Interviewer: The target is a DUF1484 family protein from Enterobacterales, and the chain shown may be one domain of it.
Target sequence: MTDTHATPADSTITIFRDLIASLPFAQLDDIQLCDLGAIAAESVEGLCHGLHYLGDTLQNDVELPQESLSQLGACLNATAHLIPALLEMCEQAERHVRTVTTVSDAPFTTQ
Starting nanobody: EVQLVESGGGLVQAGGSLRLSCVASGITYRYSMRAWYRQPPGNERDWVATIYFRKTKYADSVKGRFTVSRDNAKNTLYLQMNSLEPEDTATYYCWDHRANIWGQGTLVTVSS

Backbone model:
Amino acid sequence: MTDTHATPADSTITIFRDLIASLPFAQLDDIQLCDLGAIAAESVEGLCHGLHYLGDTLQNDVELPQESLSQLGACLNATAHLIPALLEMCEQAERHVRTVTTVSDAPFTTQ
Amino acid sequence: EVQLVESGGGLVQAGGSLRLSCVASGITYRYSMRAWYRQPPGNERDWVATIYFRKTKYADSVKGRFTVSRDNAKNTLYLQMNSLEPEDTATYYCWDHRANIWGQGTLVTVSS
């Protein structure tokens, strides 16, 4: 009965994403939720661009010292944790934002 | 300070198309929540569509006919309106949630 617990759901990537999903997003107001969702979405795009440039660089036979390879591996692992967590933040912001169809008060609305 | 300027309105025959633009200055975020509203003559302002983060949402009356998009390089929000009907006649407004501001509006008239 010992090997039935080895699943992808136990990876550190999944653990981090699930912890983020458990945060109390319902306590945030709409401004905070919109900031969270917008910054998270922009951050995913930026990290993916970074991964693209890095991948291109590595495919062009770049010789790196061993210390630089270790640091690059750490950066890739960090990015692998951050992208799923940021996408979860976008999802949580979307679920909790309240004003998708509601007009906010405007100070110069004519009456 | 954030400002929104709508453009692209005009007179069009029923069944026709228009593309509205909303240019933002004094930017907050590229993926901020923005929306299109419209005010038919003599009526209240109605929600049309919202773009937020990585999602868009549409009022039932415009689904399949209208498409919202954005060009982050130009800080511009678009509303592509196809298969226009006389009931689409309204002043169209752009709204930015973060700044809680409206543009001045652009008039769309759809004739029979």
């Amino acid at each position: 009965m010992t090997d039935t617990h080895a699943t992808p759901a136990d990876s550190t990537i999944t653990i981090f994403r699930d912890l983020i999903a458990s945060l109390p997003f319902a306590q945030l107001d709409d401004i905070q939720l919109c900031d969270l969702g917008a910054i998270a979405a922009e951050s995913v795009e930026g990290l993916c661009h970074g991964l693209h440039y890095l991948g291109d660089t590595l495919q062009n036979d770049v010789e790196l010292p061993q210390e630089s390879l270790s640091q690059l591996g750490a950066c890739l692992n960090a990015t692998a944790h951050l992208i799923p967590a940021l996408l979860e933040m976008c999802e949580q912001a979307e679920r909790h934002v309240r004003t998708v169809t509601t007009v906010s008060d405007a100070p110069f609305t004519t009456q | 300070e954030v400002q929104l300027v709508e453009s692209g309105g005009g007179l069009v025959q029923a069944g026709g198309s228009l593309r509205l633009s909303c240019v933002a200055s004094g930017i907050t975020y590229r993926y901020s929540m923005r929306a299109w509203y419209r005010q038919p003559p003599g009526n209240e302002r109605d929600w049309v569509a919202t773009i937020y983060f990585r999602k868009t949402k549409y009022a039932d009356s415009v689904k399949g006919r209208f498409t919202v998009s954005r060009d982050n390089a130009k800080n511009t929000l678009y509303l592509q309106m196809n298969s226009l009907e006389p009931e689409d006649t309204a002043t169209y407004y752009c709204w930015d949630h973060r700044a809680n501001i409206w543009g001045q509006g652009t008039l769309v008239t759809v004739s029979s």
Every structure and every binding outcome we discuss is a model's computed estimate, not a laboratory measurement. Let's start in CDR2, counting residues straight along the chain. Were the binder to carry K55->S, how would it fare against the target relative to the reference?

Designer: Likely far worse than the reference. In the starting design, K55 lies along the target's E94 and forms a salt bridge with it. With S55, the model no longer settles on a dependable placement. The likely reason is charge: serine is short and neutral, so it can't replace lysine's attraction to an acid. The starting design remains the reference.

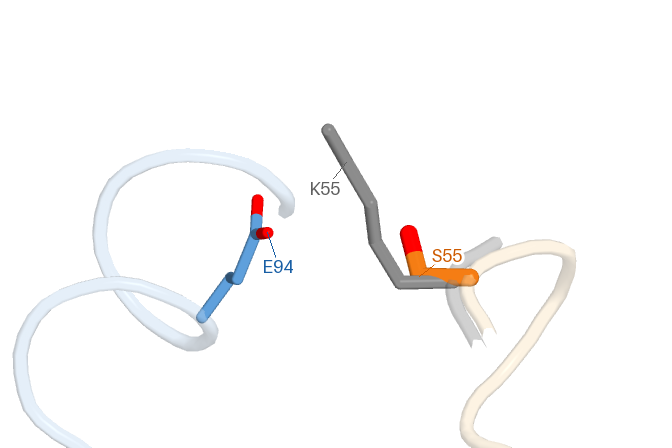
The K55->S change beside the target's E94, with the old side chain in gray, the new one in orange and the target residue in blue. Dashes in these pictures mark polar contacts in a single prediction; the text follows the consensus of the predictions, so the two can differ.

Interviewer: Staying in CDR2, how would you categorise T50->V: affinity-enhancing, affinity-reducing or affinity-neutral?

Designer: Affinity-neutral, by prediction. T50's side chain hydrogen-bonds to the backbone of the target's V100 and also rests against that residue. V50 can't make that bond and has only a marginal contact with the target's V103. Valine is similar in size but nonpolar, so perhaps the lost bond was worth little here. The reference doesn't change.

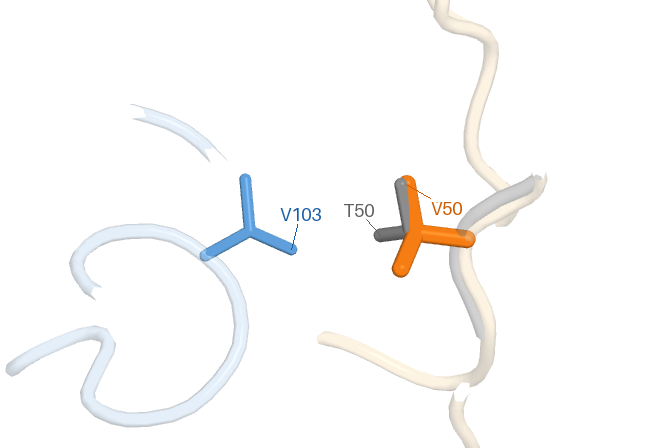
The T50->V change, shown with the target's V103.

Interviewer: Now CDR3. Is R98->P deleterious to binding of the target?

Designer: Yes, strongly deleterious according to the model. The binder's R98 sits against the target's I31 and D35, with a salt bridge to D35. The P98 variant has no reliable predicted placement. Proline has no charge to offer D35 and is also rigid, and either could plausibly be the problem. The starting design stays as the reference.

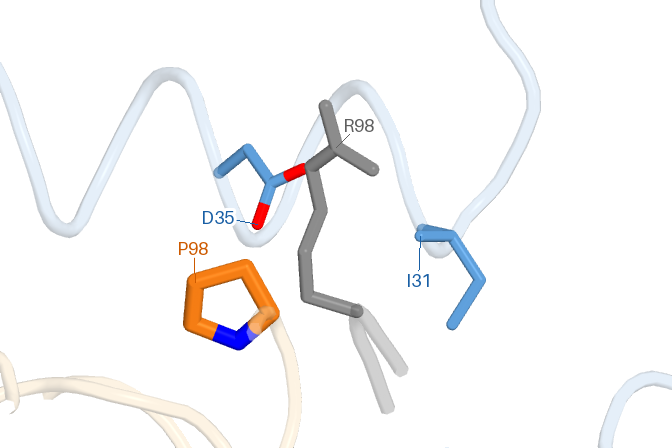
The R98->P change, shown with the target's I31 and D35.

Interviewer: Back to CDR2 for F53->Y, which only adds a hydroxyl to the ring. Would it fare better or worse than the reference?

Designer: Likely far worse than the reference. F53 is buried among the target's C34, G37, A93 and E94, a mostly small and nonpolar setting. For Y53 the model finds no trustworthy pose. My inference is that the site tolerates the extra polar group poorly. The reference is still the starting design.

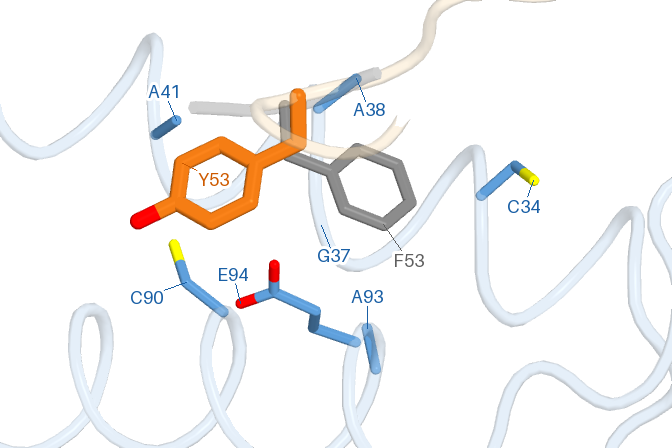
The F53->Y change, shown with the target's C34, G37, A38, A41, C90, A93 and E94.

Interviewer: And H97->R, next to R98 in CDR3: enhancing, reducing or neutral?

Designer: Affinity-enhancing, by prediction. H97 touches the target's D30, I31, C34 and T99, with a hydrogen bond to T99. R97 instead forms a salt bridge with D30 and packs against V100, although it also comes near a like charge, the target's own R98. Gaining a firm positive charge opposite D30 probably outweighs that repulsion. This variant becomes the reference, so R97 is carried forward.

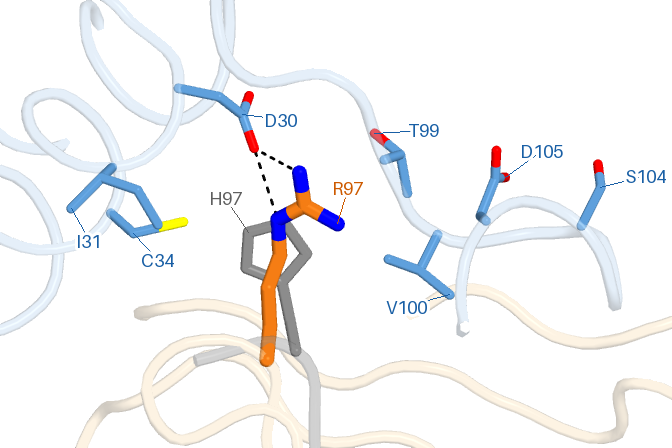
The H97->R change, shown with the target's D30, I31, C34, T99, V100, S104 and D105.

Interviewer: With R97 in place, we turn to CDR1. Is Y31->P deleterious to binding of the target?

Designer: Yes, the model expects it to be deleterious. Y31 covers the target's A38, A41, E42 and E45 and hydrogen-bonds to E45. P31 holds no lasting contact, and the neighbouring Y29 loses D35, A38 and I39 as well. Proline lacks both the aromatic ring and the hydroxyl, which likely accounts for much of the loss. The reference keeps Y31.

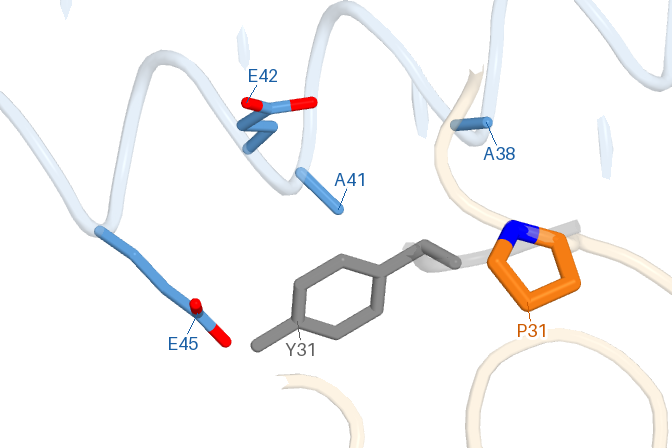
The Y31->P change, shown with the target's A38, A41, E42 and E45.

Interviewer: Position 98 again, this time R98->N. How would it compare with the reference?

Designer: Likely on par with the reference. The salt bridge to the target's D35 goes, but N98 hydrogen-bonds to D35 and to the backbone of C34, and it packs against C34. Asparagine is uncharged yet polar, so these bonds may compensate for the missing charge. The reference remains as it was, with R98.

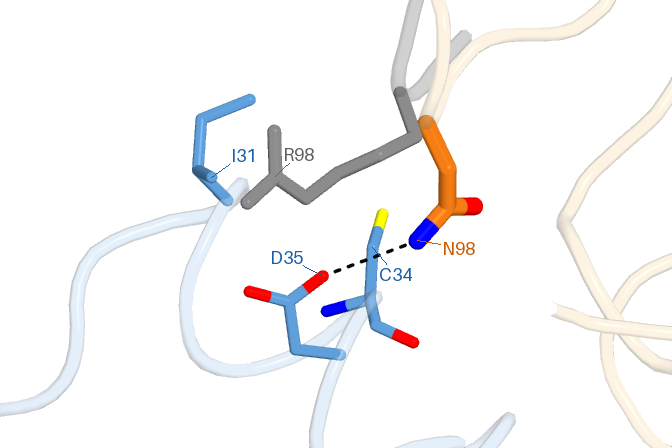
The R98->N change, shown with the target's I31, C34 and D35.

Interviewer: Next, F53->L, which swaps the ring for a smaller nonpolar side chain. How do you categorise it?

Designer: Affinity-reducing, by prediction. In the current reference F53 meets the target's C34, G37, A38, A93 and E94, while L53 keeps only G37. The binder also shifts: R30 gains a salt bridge with the target's E45, but Y29 loses its contacts. Leucine is greasy enough but probably fills the site less well than the ring. F53 stays.

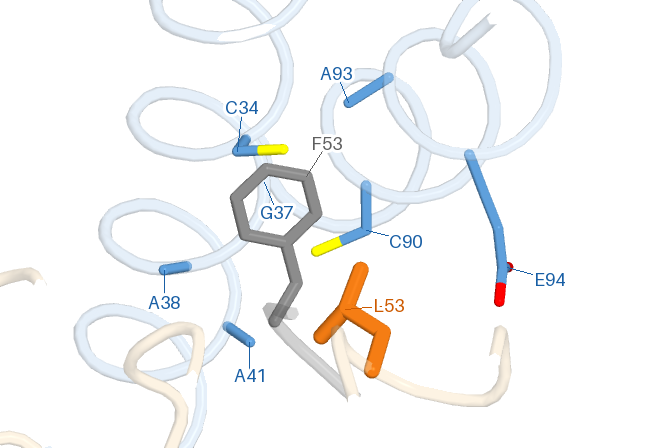
The F53->L change, shown with the target's C34, G37, A38, A41, C90, A93 and E94.

Interviewer: Beside it is R54. Is R54->D deleterious?

Designer: Yes, and by a wide margin in the prediction. R54 packs on the target's A41, L87 and C90, and its backbone hydrogen-bonds to E94. D54 appears in a different pose, with only a slight contact to the target's R98. An acid placed near E94 would be expected to meet repulsion, and it is shorter than arginine too. The reference is unchanged.

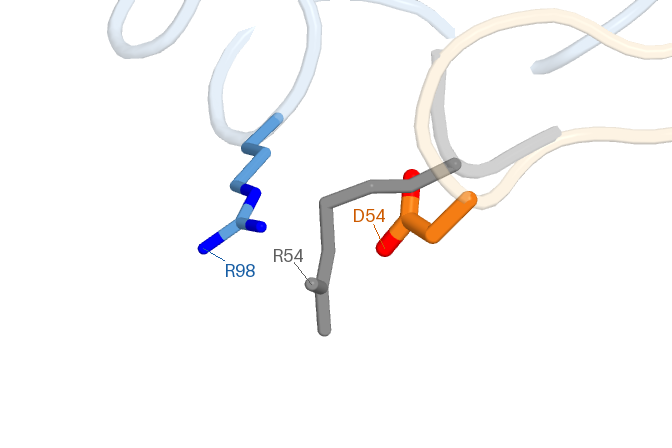
The R54->D change, shown with the target's R98.

Interviewer: Let's test the new arginine. Were the binder to carry R97->S, how would it fare?

Designer: Likely far worse than the reference. R97 supplies the salt bridge to the target's D30 and the packing on V100. The S97 variant gets no dependable pose. Serine is small and neutral, so losing the charge opposite D30 is the natural suspect. R97 is retained.

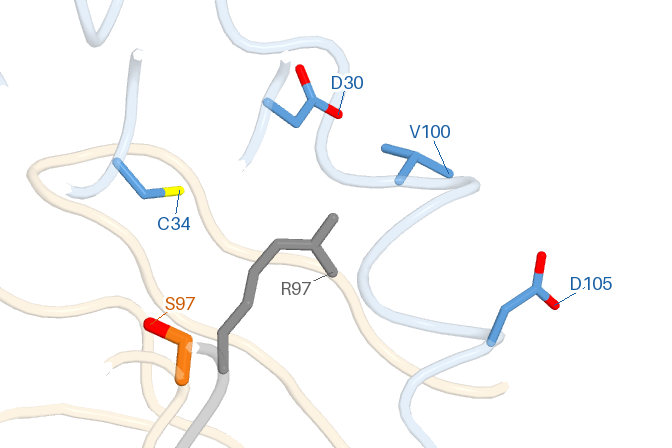
The R97->S change, shown with the target's D30, C34, V100 and D105.

Interviewer: At position 31 again, what about Y31->V: enhancing, reducing or neutral?

Designer: Affinity-reducing, the model suggests. V31 has just a faint contact with the target's A38, in place of tyrosine's packing on A38, A41, E42 and E45 and its hydrogen bond to E45. Y29 drops away from the target again, although K55 regains a salt bridge with E94. Valine is nonpolar but small, and it has no hydroxyl. Y31 remains in the reference.

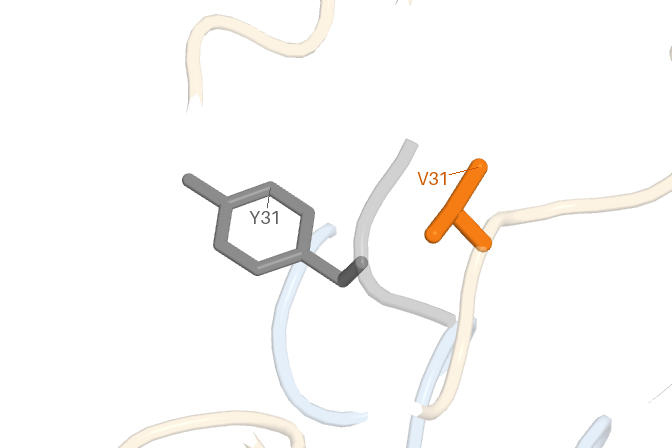
The Y31->V change, with no target residue close enough to be drawn.

Interviewer: Further along CDR3, is N100->D deleterious to binding?

Designer: No, it is predicted to be neutral. N100 only grazes the target's P107, and D100 has no lasting contact at all. With so little interaction to lose, a flat result is unsurprising. The reference keeps N100.

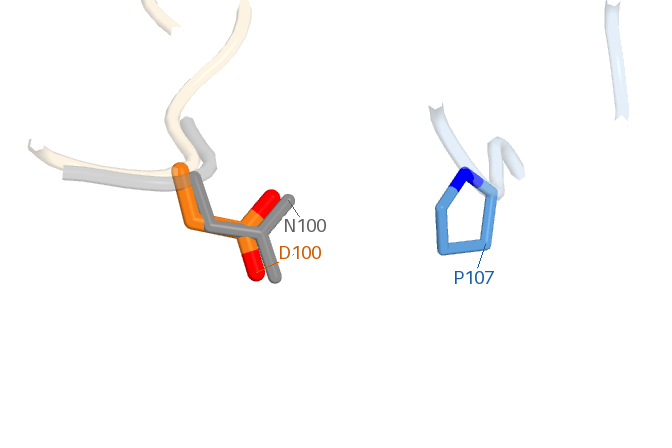
The N100->D change, shown with the target's P107.

Interviewer: Another charged option at 97 is R97->K. Better, worse or level with the reference?

Designer: Likely on par with the reference. K97 keeps the salt bridge to the target's D30 and packs on D30, C34, V97 and V100, while Y52 loses its contact with T99. Lysine carries the same positive charge, which seems to be what matters here. The reference keeps R97.

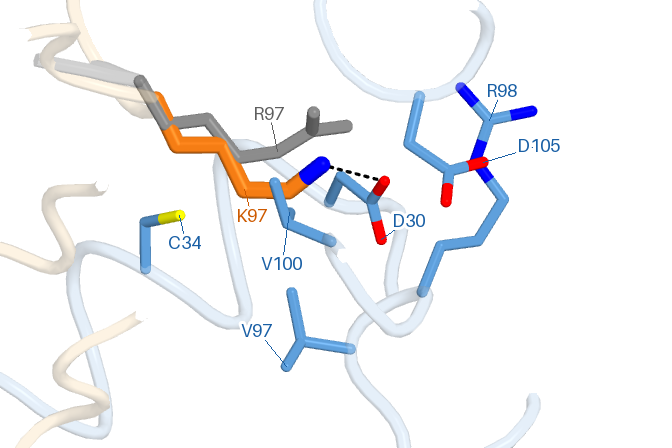
The R97->K change, shown with the target's D30, C34, V97, R98, V100 and D105.

Interviewer: One more at 53: F53->S. How would you categorise it?

Designer: Affinity-reducing, by prediction. S53 hydrogen-bonds to the target's E94 and to the backbone of G37, but it no longer packs on C34, A38 or A93. The new polar bonds apparently don't repay the loss of a large nonpolar surface. F53 stays in the reference.

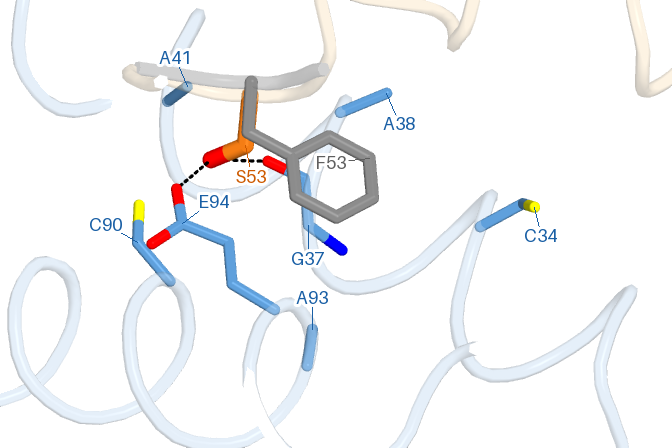
The F53->S change, shown with the target's C34, G37, A38, A41, C90, A93 and E94.

Interviewer: At the end of CDR2, is K57->S deleterious?

Designer: Yes, deleterious in the model's view. K57 packs on the target's T99. S57 packs on V100 instead and hydrogen-bonds to its backbone, so the local contacts don't explain the drop. The binder does shift, however, and Y29 loses D35, A38 and I39, which may be where the cost lies. The reference retains K57.

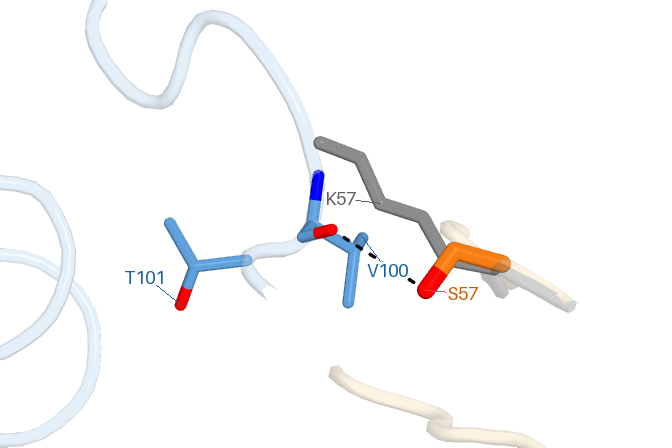
The K57->S change, shown with the target's V100 and T101.

Interviewer: And a neutral replacement at 54, R54->Q. How does it fare?

Designer: Likely worse than the reference. Q54 keeps the backbone hydrogen bond to the target's E94 but loses the packing on A41, L87 and C90. The pose moves, and Y29 again comes off its three residues. Glutamine is shorter than arginine, so reduced reach is a reasonable explanation. R54 stays.

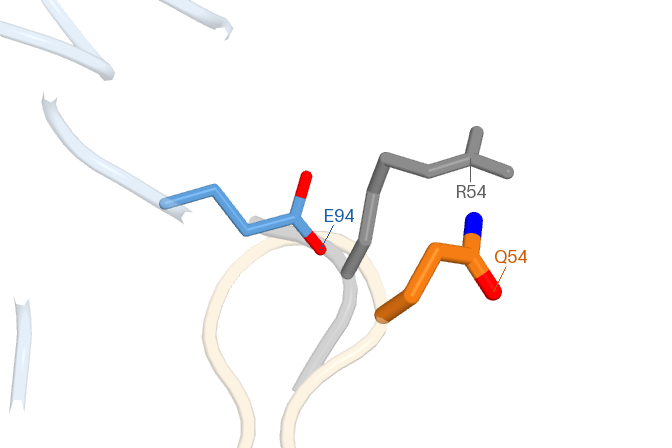
The R54->Q change, shown with the target's E94.

Interviewer: Now an aromatic swap early in CDR3, W95->F. Enhancing, reducing or neutral?

Designer: Affinity-enhancing, by prediction, though the contacts don't clearly say why. W95 packs on the target's V100 and A106, whereas F95 makes no lasting contact itself. Elsewhere M33 gains C34, Y52 gains V100 and F53 gains V97, while Y31, Y37 and W47 each lose a contact. The smaller ring may let its neighbours settle better, but that is tentative. This variant becomes the new reference, carrying R97 and F95.

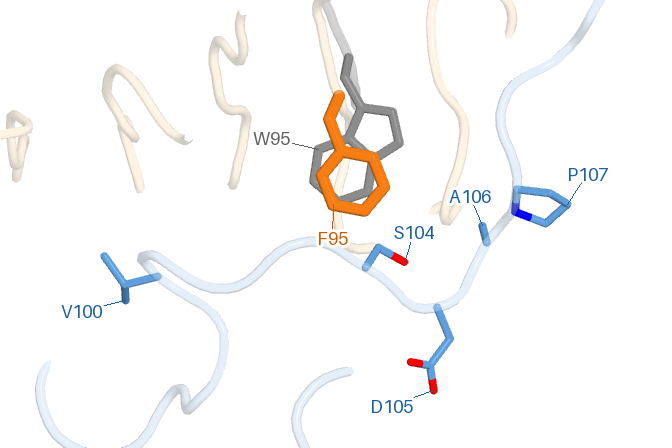
The W95->F change, shown with the target's V100, S104, D105, A106 and P107.

Interviewer: On that background, is S32->E in CDR1 deleterious to binding?

Designer: Yes, severely so according to the model. S32 scarcely meets the target's A38, and E32 scarcely meets C34. The pose shifts: Y31 gains A38, I39 and a hydrogen bond to E42, while Y29 loses its hydrogen bond to D35 and its packing on D35 and A38. A new negative charge near an acidic surface is the probable trouble. The reference keeps S32.

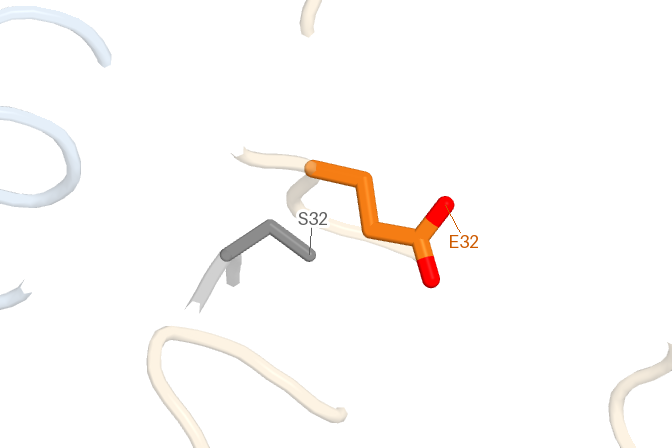
The S32->E change, with no target residue close enough to be drawn.

Interviewer: Where does that leave the design?

Designer: The best design is the starting nanobody with H97->R + W95->F. It is predicted to bind far better than the start, though the model is only moderately confident in its interface.
Final sequence: EVQLVESGGGLVQAGGSLRLSCVASGITYRYSMRAWYRQPPGNERDWVATIYFRKTKYADSVKGRFTVSRDNAKNTLYLQMNSLEPEDTATYYCFDRRANIWGQGTLVTVSS

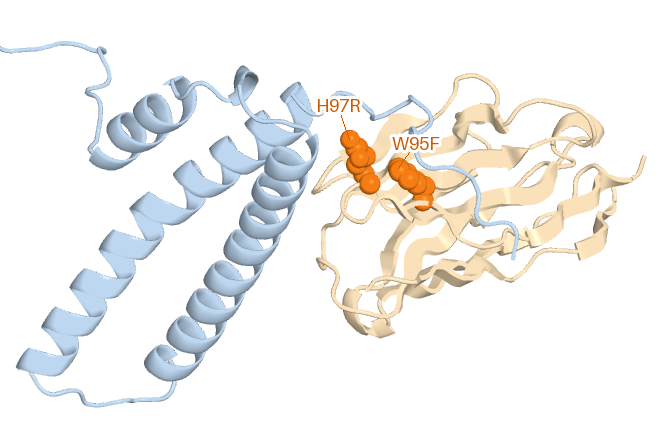
The whole final complex, with the target in pale blue, the binder in pale orange and the side chains that differ from the start as orange spheres.

Interviewer: So what does this target want from a binder?

Designer: The predictions favor positive charge facing its acids. Position 97 wants arginine or lysine opposite D30; serine fares badly there. At 98, arginine pairs with D35, but asparagine does about as well, so polar bonding can suffice, while proline is best avoided. K55, near E94, shouldn't become serine.

Position 53 wants phenylalanine: tyrosine, leucine and serine all do worse, which points to a ring without added polarity. Y31 should stay a tyrosine, as neither proline nor valine replaces its packing and hydrogen bond. R54 favors a long side chain, with aspartate worse than glutamine. K57 is also worth keeping, though the reason is less clear.

Avoid new acids at 32 and 54, close to the target's own. At 100, on the edge, an acid seems harmless, and position 50 accepts either threonine or valine. Phenylalanine at 95 is favored, but its benefit seems indirect, so I'd hold that lesson loosely.